The target is a MarR family transcriptional regulator from Eubacteriales.

Target sequence: MTTDAVYFTINLKRGLPMDRNLEVLNHLIVDTFNEILKVEEQSLRLVAGSAITVNEVHTLDAIGQGELLTISELASEMMVTVSTMTIAVNRLEKKGLVERERAGHDKRVVRVRLTDRGRSLAYVHRRFHRRMVKAVAERLTAEEIKILTQSMENLKAFFHAENKSNAKNIVQDE

Starting binder: GYTDETFAKADAIFDEMAENGVTNPDDIFFGKFFSLTSIAKDADDFIERFRELAKEEIAELNQ

In silico complex, binder last:
């Protein structure tokens, strides 16, 4: 059941007329995110072929933005289990994109950092996003960008809270 | 290894291509940029190789 189907079901059960602007916005949100993901996937195929997935490059970005995070800290940031993050890190390590760094004497603290190849891929991905945002922004006024930014911040906060709620219901195997 | 300074130099090379009329240099060089990481000996060699690719692209516009 998609998010759109849930919203339609709730509104129909209450008998409330649905705002035409909200219906358009609902479809635009879904369509826009799908189009962004498709463009991102195509860009990664041009850069690395089938060597890395969109999810993997997002993990690289999280590792690069962190200050030598542990696998547990990365899992928390990405709202997945430690087991899921361990699998992702193992795959990236086999690809030569990340490496583990053990901290100090006799501690089981293992931190994750990007290799030079991982840094280069993360850089290329960030340039792709900067170019895409710039192209979109060229069609907008400064005021429209401000409104869009505030709206996107509100959406981000909403979905972040939803993800935290859903993460509480996930059984943790660690 | 590759640092923020390395990528600031890469940004400058991209800017130079755009200033010299190269259209959409990111599209052309993303794959080449990543391939250079496989053959470059270090960050300085990486930037030198990328600079040479940029010079070739600019030179092709002048033909």
């Amino acid at each position: 059941m998609t998010t759109d189907a849930v919203y339609f079901t709730i509104n129909l059960k209450r008998g409330l007329p649905m705002d035409r602007n909200l219906e358009v916005l609902n479809h635009l949100i879904v369509d826009t995110f799908n189009e962004i993901l498709k463009v991102e996937e195509q860009s990664l195929r041009l850069v690395a072929g089938s060597a890395i997935t969109v999810n993997e490059v997002h993990t690289l970005d999280a590792i690069g933005q962190g200050e030598l995070l542990t696998i547990s800290e990365l899992a928390s940031e990405m709202m997945v289990t430690v087991s899921t993050m361990t699998i992702a890190v193992n795959r990236l390590e086999k690809k030569g994109l990340v490496e583990r760094e053990r901290a100090g004497h006799d501690k089981r603290v293992v931190r994750v950092r990007l290799t030079d190849r991982g840094r280069s891929l993360a850089y290329v991905h960030r340039r792709f996003h900067r170019r895409m945002v710039k192209a979109v922004a060229e069609r907008l006024t400064a005021e429209e960008i401000k409104i869009l930014t505030q709206s996107m911040e509100n959406l981000k906060a909403f979905f972040h809270a939803e993800n935290k709620s859903n993460a509480k219901n996930i059984v943790q195997d660690e | 290894g590759y640092t923020d300074e390395t990528f600031a130099k890469a940004d400058a090379i991209f800017d130079e291509m755009a200033e010299n009329g190269v259209t959409n240099p990111d599209d052309i060089f993303f794959g080449k940029f990543f391939s250079l990481t496989s053959i470059a000996k270090d960050a300085d060699d990486f930037i030198e190789r990328f600079r040479e690719l940029a010079k070739e692209e600019i030179a092709e516009l002048n033909q």

Nothing here is measured: every structure and every effect on binding is a computed prediction.

## Trial 1

In the binder's second helix, Phe30 rests against target Val47, Val124, Arg127 and Phe128, and Thr37 hydrogen-bonds to target Arg117, while Lys55 in its third helix has no lasting contact. What does Phe30→Tyr/Thr37→Ser/Lys55→Glu do?

Predicted binding is stronger, and this design becomes the parent. Tyr30 keeps the old ring's partners except Val47, and Ser37 lies against Arg117 while hydrogen-bonding to target Ser120. Binder Phe34 also reaches target Ala48 and Leu97. The fit may be snugger, but no single replacement can take the credit.

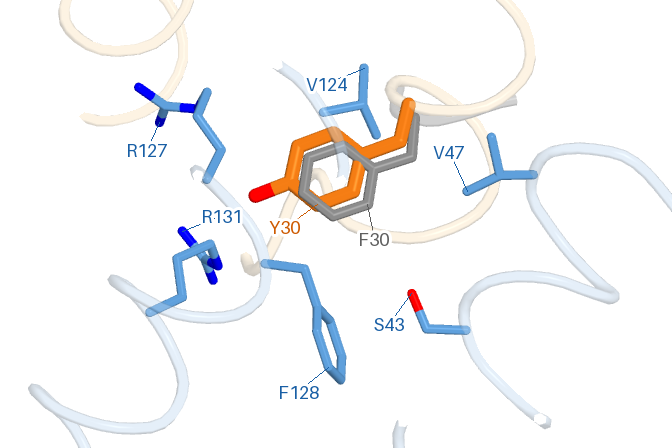
Phe30→Tyr near target Val47, Val124, Arg127 and Phe128, with the old side chain gray, the new one orange and target residues blue. Each close-up shows one of several predicted models, with close polar atoms joined by dashes; the text counts only contacts that most of the models share.

## Trial 2

Binder Phe34 nestles among target Val47, Ala48, Leu97, Arg117, Ser120 and Leu121. How does Phe34→Tyr fare?

It is predicted to be harmful. Tyrosine loses Ala48, Leu97 and Ser120, probably because this largely nonpolar pocket accommodates a hydroxyl poorly.

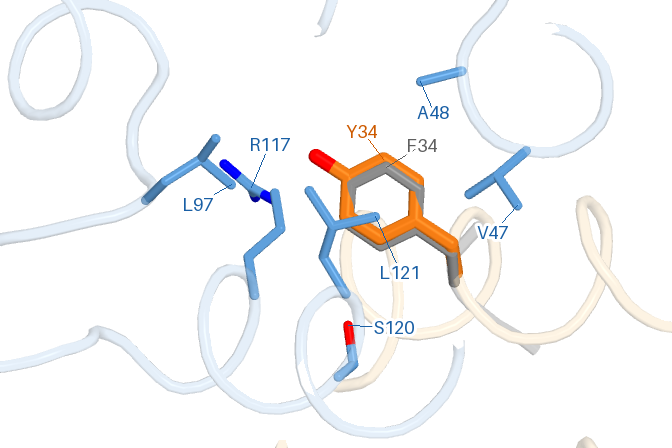
Phe34→Tyr among target Val47, Ala48, Leu97, Arg117 and Leu121.

## Trial 3

Asp11, in the binder's first helix, hydrogen-bonds to target Tyr123 and forms salt bridges with target Arg127 and Arg130. What follows from Asp11→Glu?

Predicted binding is weaker. Glutamate keeps the Arg127 bridge and a hydrogen bond to Tyr123, but loses Arg130 and the backbone hydrogen bond. Since the charge is unchanged, the extra length probably disturbs the geometry.

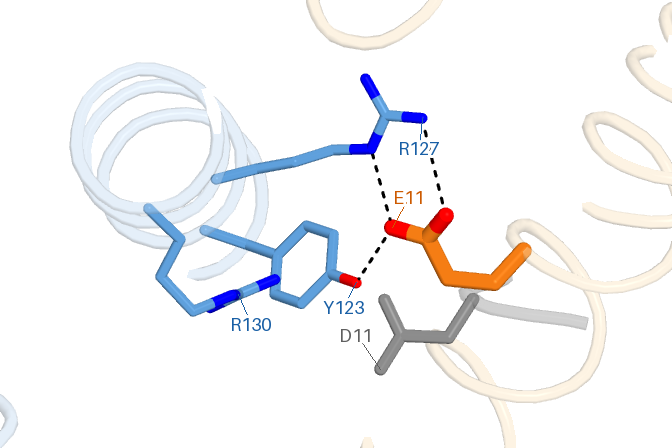
Asp11→Glu beside target Tyr123, Arg127 and Arg130.

## Trial 4

Binder Phe7 meets target Arg119, Ser120 and Tyr123; binder Phe33 meets target Ser120, Tyr123 and Val124; and binder Asp11 links Tyr123 with target Arg127 and Arg130. What about Phe7→Ser/Asp11→Gln/Phe33→Ile?

The combination is predicted to diminish binding greatly, and the binder cannot be placed reliably. Removing aromatic rings and a charge around Tyr123 could explain this, though their separate effects are unknown.

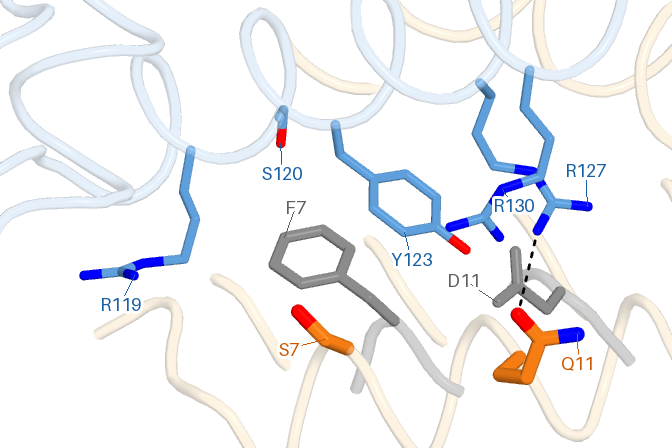
Asp11→Gln and Phe7→Ser near target Arg119, Ser120, Tyr123, Arg127 and Arg130.

## Trial 5

Tyr2, in the binder's opening loop, leans on target Asp116 and makes a backbone hydrogen bond to it. What is the effect of Tyr2→Trp?

Predicted binding is much weaker. Tryptophan keeps Asp116 and adds target Arg119 and Ser120, but binder Phe7, Tyr30 and Phe34 lose target Ser120, Arg127 and Leu97, respectively. The bulkier ring may shift the whole binder.

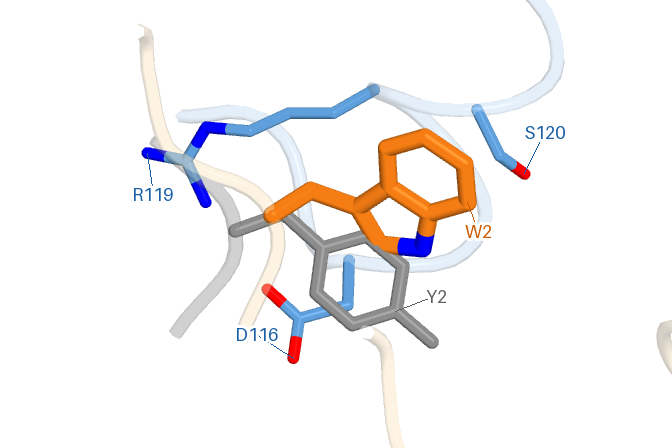
Tyr2→Trp beside target Asp116, Arg119 and Ser120.

## Trial 6

Binder Gly1 grazes target Asp116, binder Tyr2 bonds to that same residue, and binder Ala10 sits against target Tyr123. How does Gly1→Asn/Tyr2→Phe/Ala10→Met turn out?

It is predicted to be very harmful, leaving the arrangement of the complex uncertain. Methionine might crowd Tyr123, or the loop changes might matter; this trial cannot separate them.

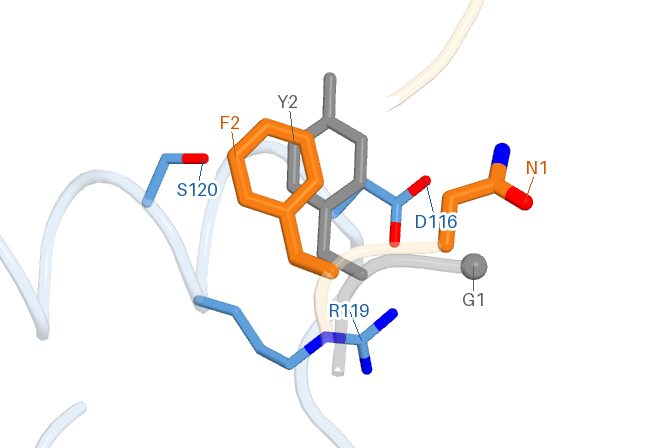
Tyr2→Phe and Gly1→Asn near target Asp116, Arg119 and Ser120.

## Trial 7

Binder Gly1 has only marginal contact with target Asp116. What happens with Gly1→Ile?

This replacement is predicted to diminish binding. Isoleucine merely brushes Asp116 and target Arg119, so the contacts do not explain the loss. A nonpolar side chain may be ill suited to these charged surroundings.

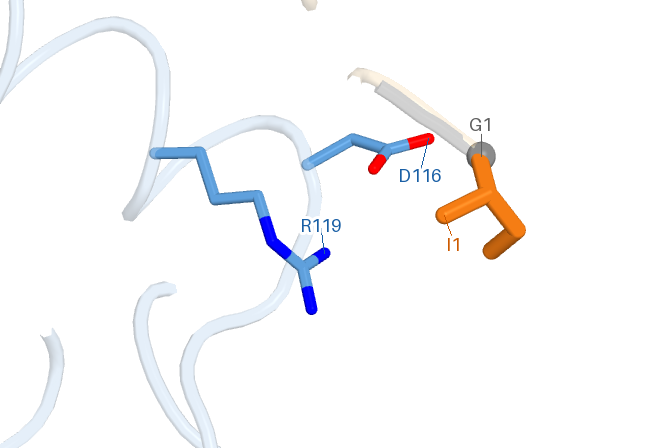
Gly1→Ile near target Asp116 and Arg119.

## Trial 8

In the parent, Gly1 skims target Asp116, Phe33 covers target Ser120, Tyr123 and Val124, and Ser38 hydrogen-bonds to target Arg117. What comes of Gly1→Tyr/Phe33→Ile/Ser38→Gln?

The result is weaker predicted binding. Tyr1 still only skims Asp116, Ile33 loses Ser120, and Gln38 touches Arg117 without the hydrogen bond. Binder Tyr30 gains a hydrogen bond to target Ser43 but leaves Arg127. The losses along the binder's second helix plausibly outweigh that gain.

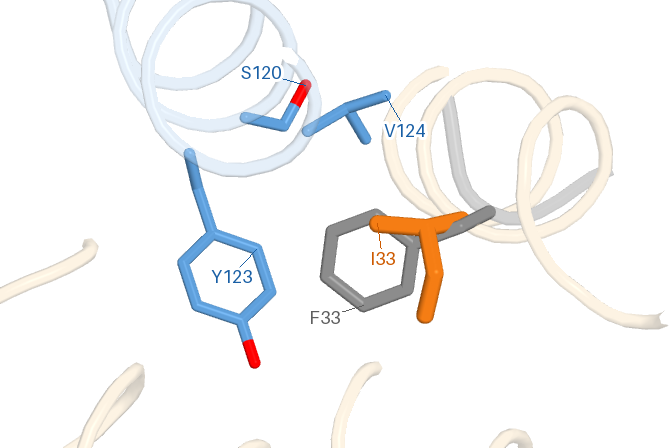
Phe33→Ile beside target Ser120, Tyr123 and Val124.

## Trial 9

Binder Phe7 and Phe33 both contact target Ser120 and Tyr123, while Pro25, in a binder loop, just reaches target Arg131. What does Phe7→Tyr/Pro25→Asp/Phe33→Ser do?

Predicted binding is far weaker, with no dependable placement of the binder. Serine cannot supply the nonpolar surface of Phe33, a plausible cause, although the other replacements may contribute.

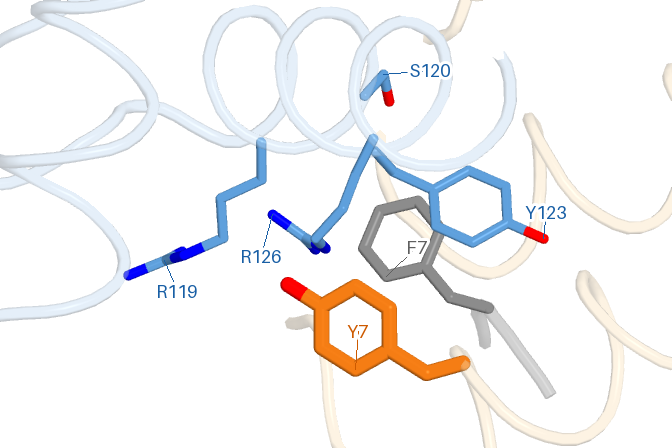
Phe7→Tyr near target Arg119, Ser120, Tyr123 and Arg126.

## Trial 10

Binder Gly1 lies at the edge of target Asp116, binder Ala10 against target Tyr123, and binder Tyr30 against target Val124, Arg127 and Phe128. How does Gly1→Trp/Ala10→Gly/Tyr30→Trp fare?

The set is predicted to be highly harmful, and the modelled position of the binder becomes doubtful. Glycine may loosen the first helix, and either tryptophan may be too bulky.

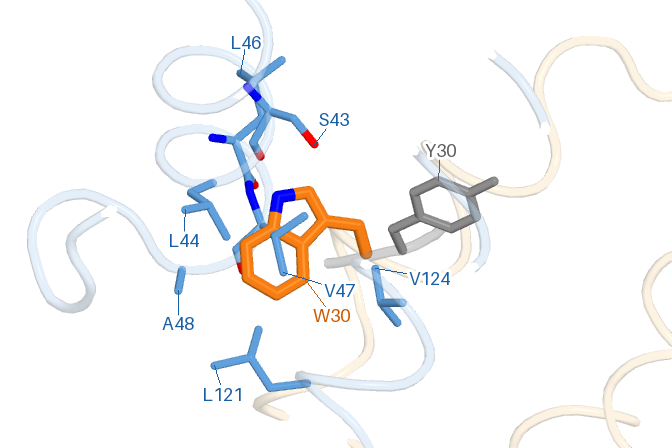
Tyr30→Trp, laid onto the parent's pose, near target Ser43, Leu46, Val47, Leu121 and Val124.

## Trial 11

Binder Phe33 spans target Ser120, Tyr123 and Val124, whereas Glu55 and Ile58 in the binder's third helix make no sustained target contact. What follows from Phe33→Leu/Glu55→Lys/Ile58→Val?

These replacements are predicted to diminish binding. Leu33 retains only Val124, and binder Asp11, Tyr30 and Phe34 each lose a partner, although new hydrogen bonds appear elsewhere. Leucine probably covers less surface than the ring, but indirect effects from the third helix remain possible.

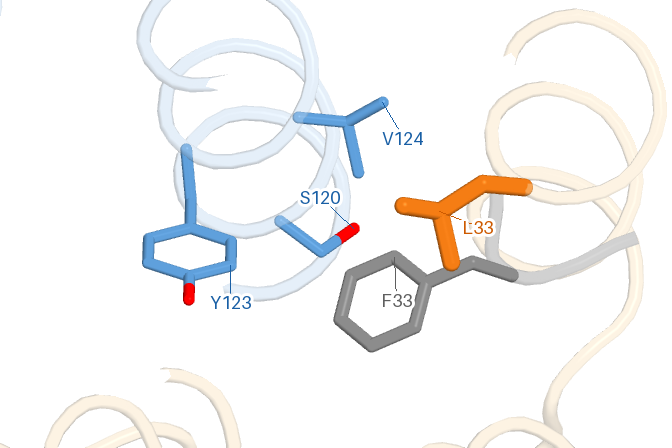
Phe33→Leu beside target Ser120, Tyr123 and Val124.

## Trial 12

Binder Tyr2 engages target Asp116, binder Phe14 rests on target Arg127, and binder Phe46 is just within reach of target Ser120. What about Tyr2→Phe/Phe14→Lys/Phe46→Asp?

Predicted binding is much weaker, and no trustworthy complex emerges. Lys14 might repel Arg127, and a charge at position 46 might unsettle the binder's fold, but neither idea is tested alone.

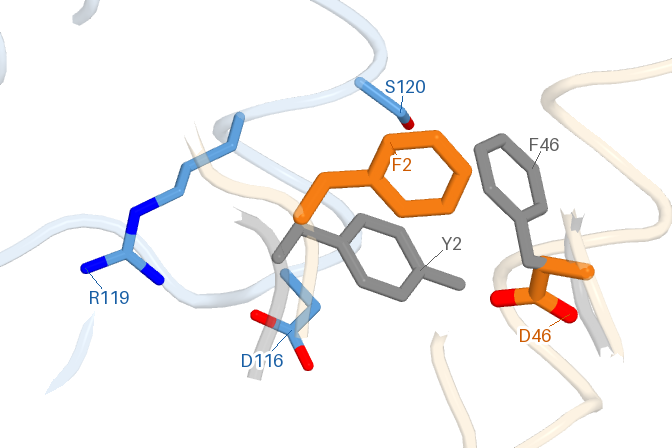
Tyr2→Phe and Phe46→Asp, laid onto the parent's pose, near target Asp116, Arg119 and Ser120.

## Trial 13

Asn24, in the loop before the binder's second helix, lightly touches target Arg131. What is the effect of Asn24→Asp?

It is predicted to boost binding, and the variant becomes the new parent. Asp24 still only grazes Arg131, while binder Tyr2 gains a backbone hydrogen bond to target Arg119. Local contacts explain little, but a negative charge may be attracted to this positively charged part of the target.

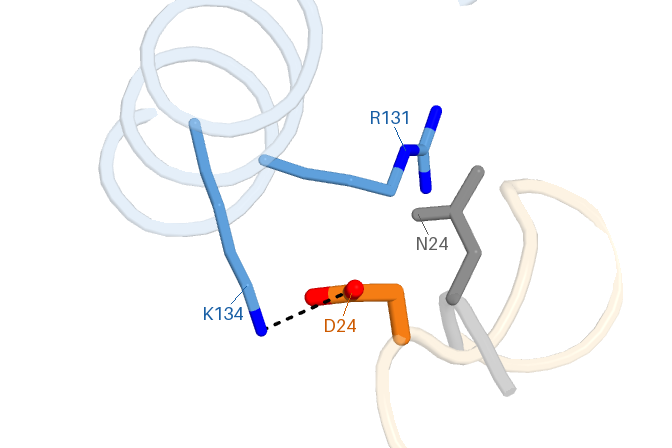
Asn24→Asp near target Arg131 and Lys134, with the old binder laid onto the new pose.

## Trial 14

The parent's Tyr2 bonds through backbone to target Asp116 and Arg119, and its Asp11 engages target Tyr123 and Arg127. Its Asp27 hydrogen-bonds to target Ser43, touches Leu46 and pairs with Arg131. How does Tyr2→Arg/Asp11→Pro/Asp27→Ser turn out?

It is predicted to be very harmful, and the binder's location is unresolved. Likely contributors include lost salt bridges, added positive charge facing an arginine-rich surface, and proline within a helix.

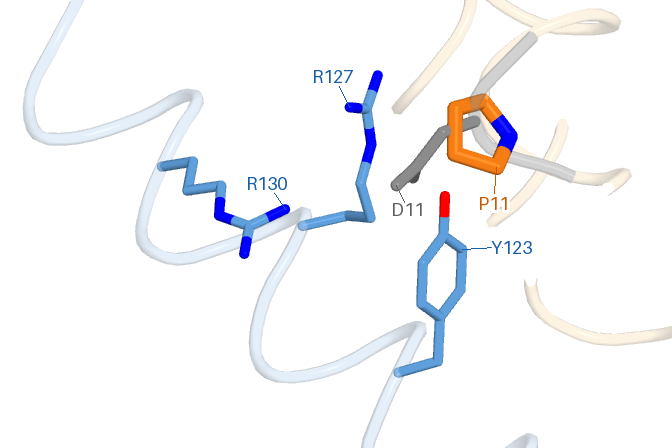
Asp11→Pro near target Tyr123, Arg127 and Arg130.

## Trial 15

Ser38, in the binder's second helix, hydrogen-bonds to target Arg117. What happens with Ser38→Lys?

Predicted binding is far weaker. Lysine lies against Arg117 without that bond, probably bringing like charges together. Binder Asp27 also loses its hydrogen bond to target Ser43, and new salt bridges from binder Asp24 and Asp26 do not compensate.

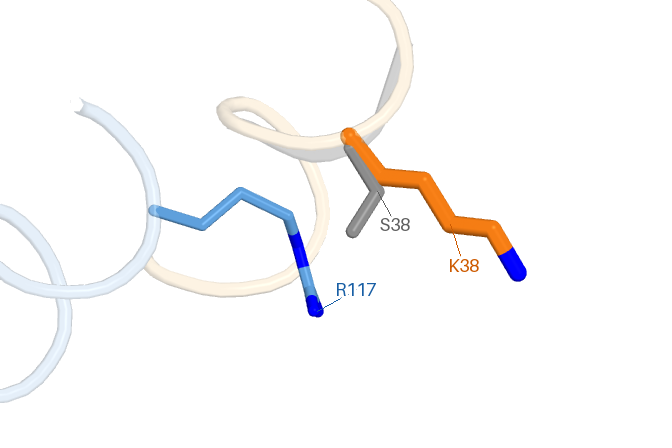
Ser38→Lys beside target Arg117.

## Trial 16

Binder Gly1, Pro25 and Phe46 make only glancing contact with target Asp116, Arg131 and Ser120, respectively. What comes of Gly1→Glu/Pro25→Gly/Phe46→Leu?

Together they are predicted to be harmless but bring no clear gain, so the parent stays. Glu1 forms salt bridges with target Arg113 and Arg119, while Gly25 and Leu46 lose touch with the target and binder Tyr2 loses its bond to Arg119. Gains and losses may cancel.

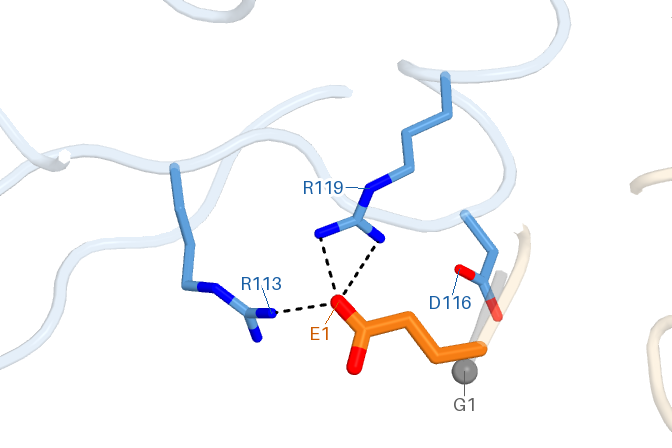
Gly1→Glu near target Arg113, Asp116 and Arg119.

## Trial 17

Binder Asp24 sits at the fringe of target Arg131. What does Asp24→Glu do?

Predicted binding is essentially unchanged, and the parent keeps Asp24. Glutamate brushes Arg131 and target Lys134. This fits the idea that charge matters more than length at this loop position.

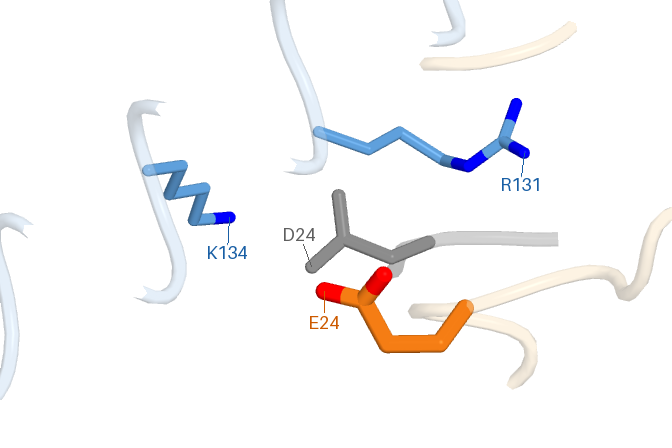
Asp24→Glu near target Arg131 and Lys134.

## Trial 18

Binder Asp27 engages target Ser43, Leu46 and Arg131, binder Phe33 adjoins target Tyr123 and Val124, and binder Phe34 fills the target pocket around Val47 and Leu121. How does Asp27→Leu/Phe33→Leu/Phe34→Leu fare?

The trio is predicted to diminish binding sharply. Leu27 touches only target Phe128, Leu33 only Val124, and Leu34 only Leu121 and Val124. Binder Ser38 also loses its bond to target Arg117. Leucine apparently cannot stand in for the acid and both rings at once.

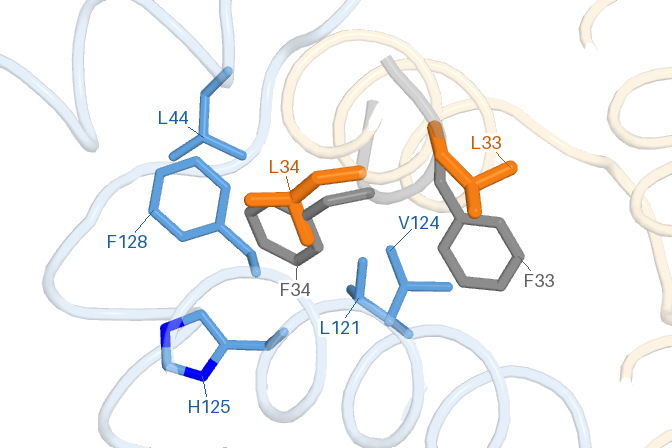
Phe34→Leu and Phe33→Leu near target Leu121, Val124 and Phe128, with the old binder laid onto the new pose.

## What the predictions favor

The best design comes from trial 13 and carries Asn24→Asp/Phe30→Tyr/Thr37→Ser/Lys55→Glu. Its predicted binding is much stronger than that of the starting binder, and its interface is modelled with confidence.

Final binder: GYTDETFAKADAIFDEMAENGVTDPDDIFYGKFFSLSSIAKDADDFIERFRELAEEEIAELNQ

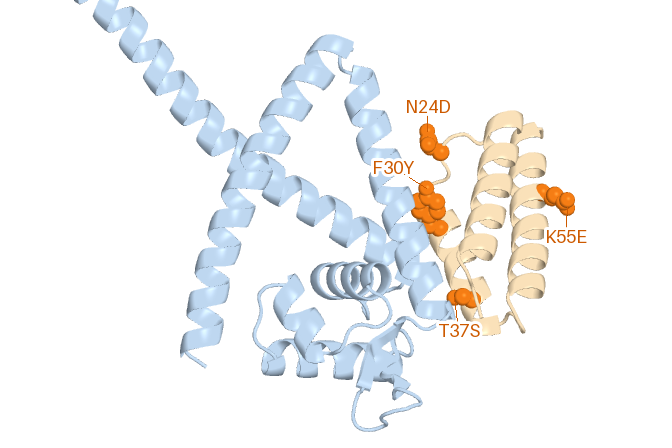
The final complex, with the target pale blue, the binder pale orange and side chains that differ from the start as orange spheres.

The predictions favor an aromatic center: binder Phe34 in the pocket formed by target Val47, Ala48, Leu97 and Leu121; binder Tyr30 against target Val124, Arg127 and Phe128; and binder Phe7, Phe14 and Phe33, with small Ala10, around target Tyr123. Of these, only Phe34 is tested alone.

Around that center, they favor acids facing the target's arginines: a short Asp11 for Arg127, Asp27 for Arg131, and either Asp or Glu at binder position 24. Small polar side chains at binder positions 37 and 38 suit target Ser120 and Arg117, and binder Tyr2 holds the edge at target Asp116 and Arg119.

Single replacements argue against Ile1, Trp2, Glu11, Tyr34 and Lys38 in the binder. Combined replacements suggest, less certainly, avoiding the loss of the Phe33 ring or of the acids at positions 11 and 27.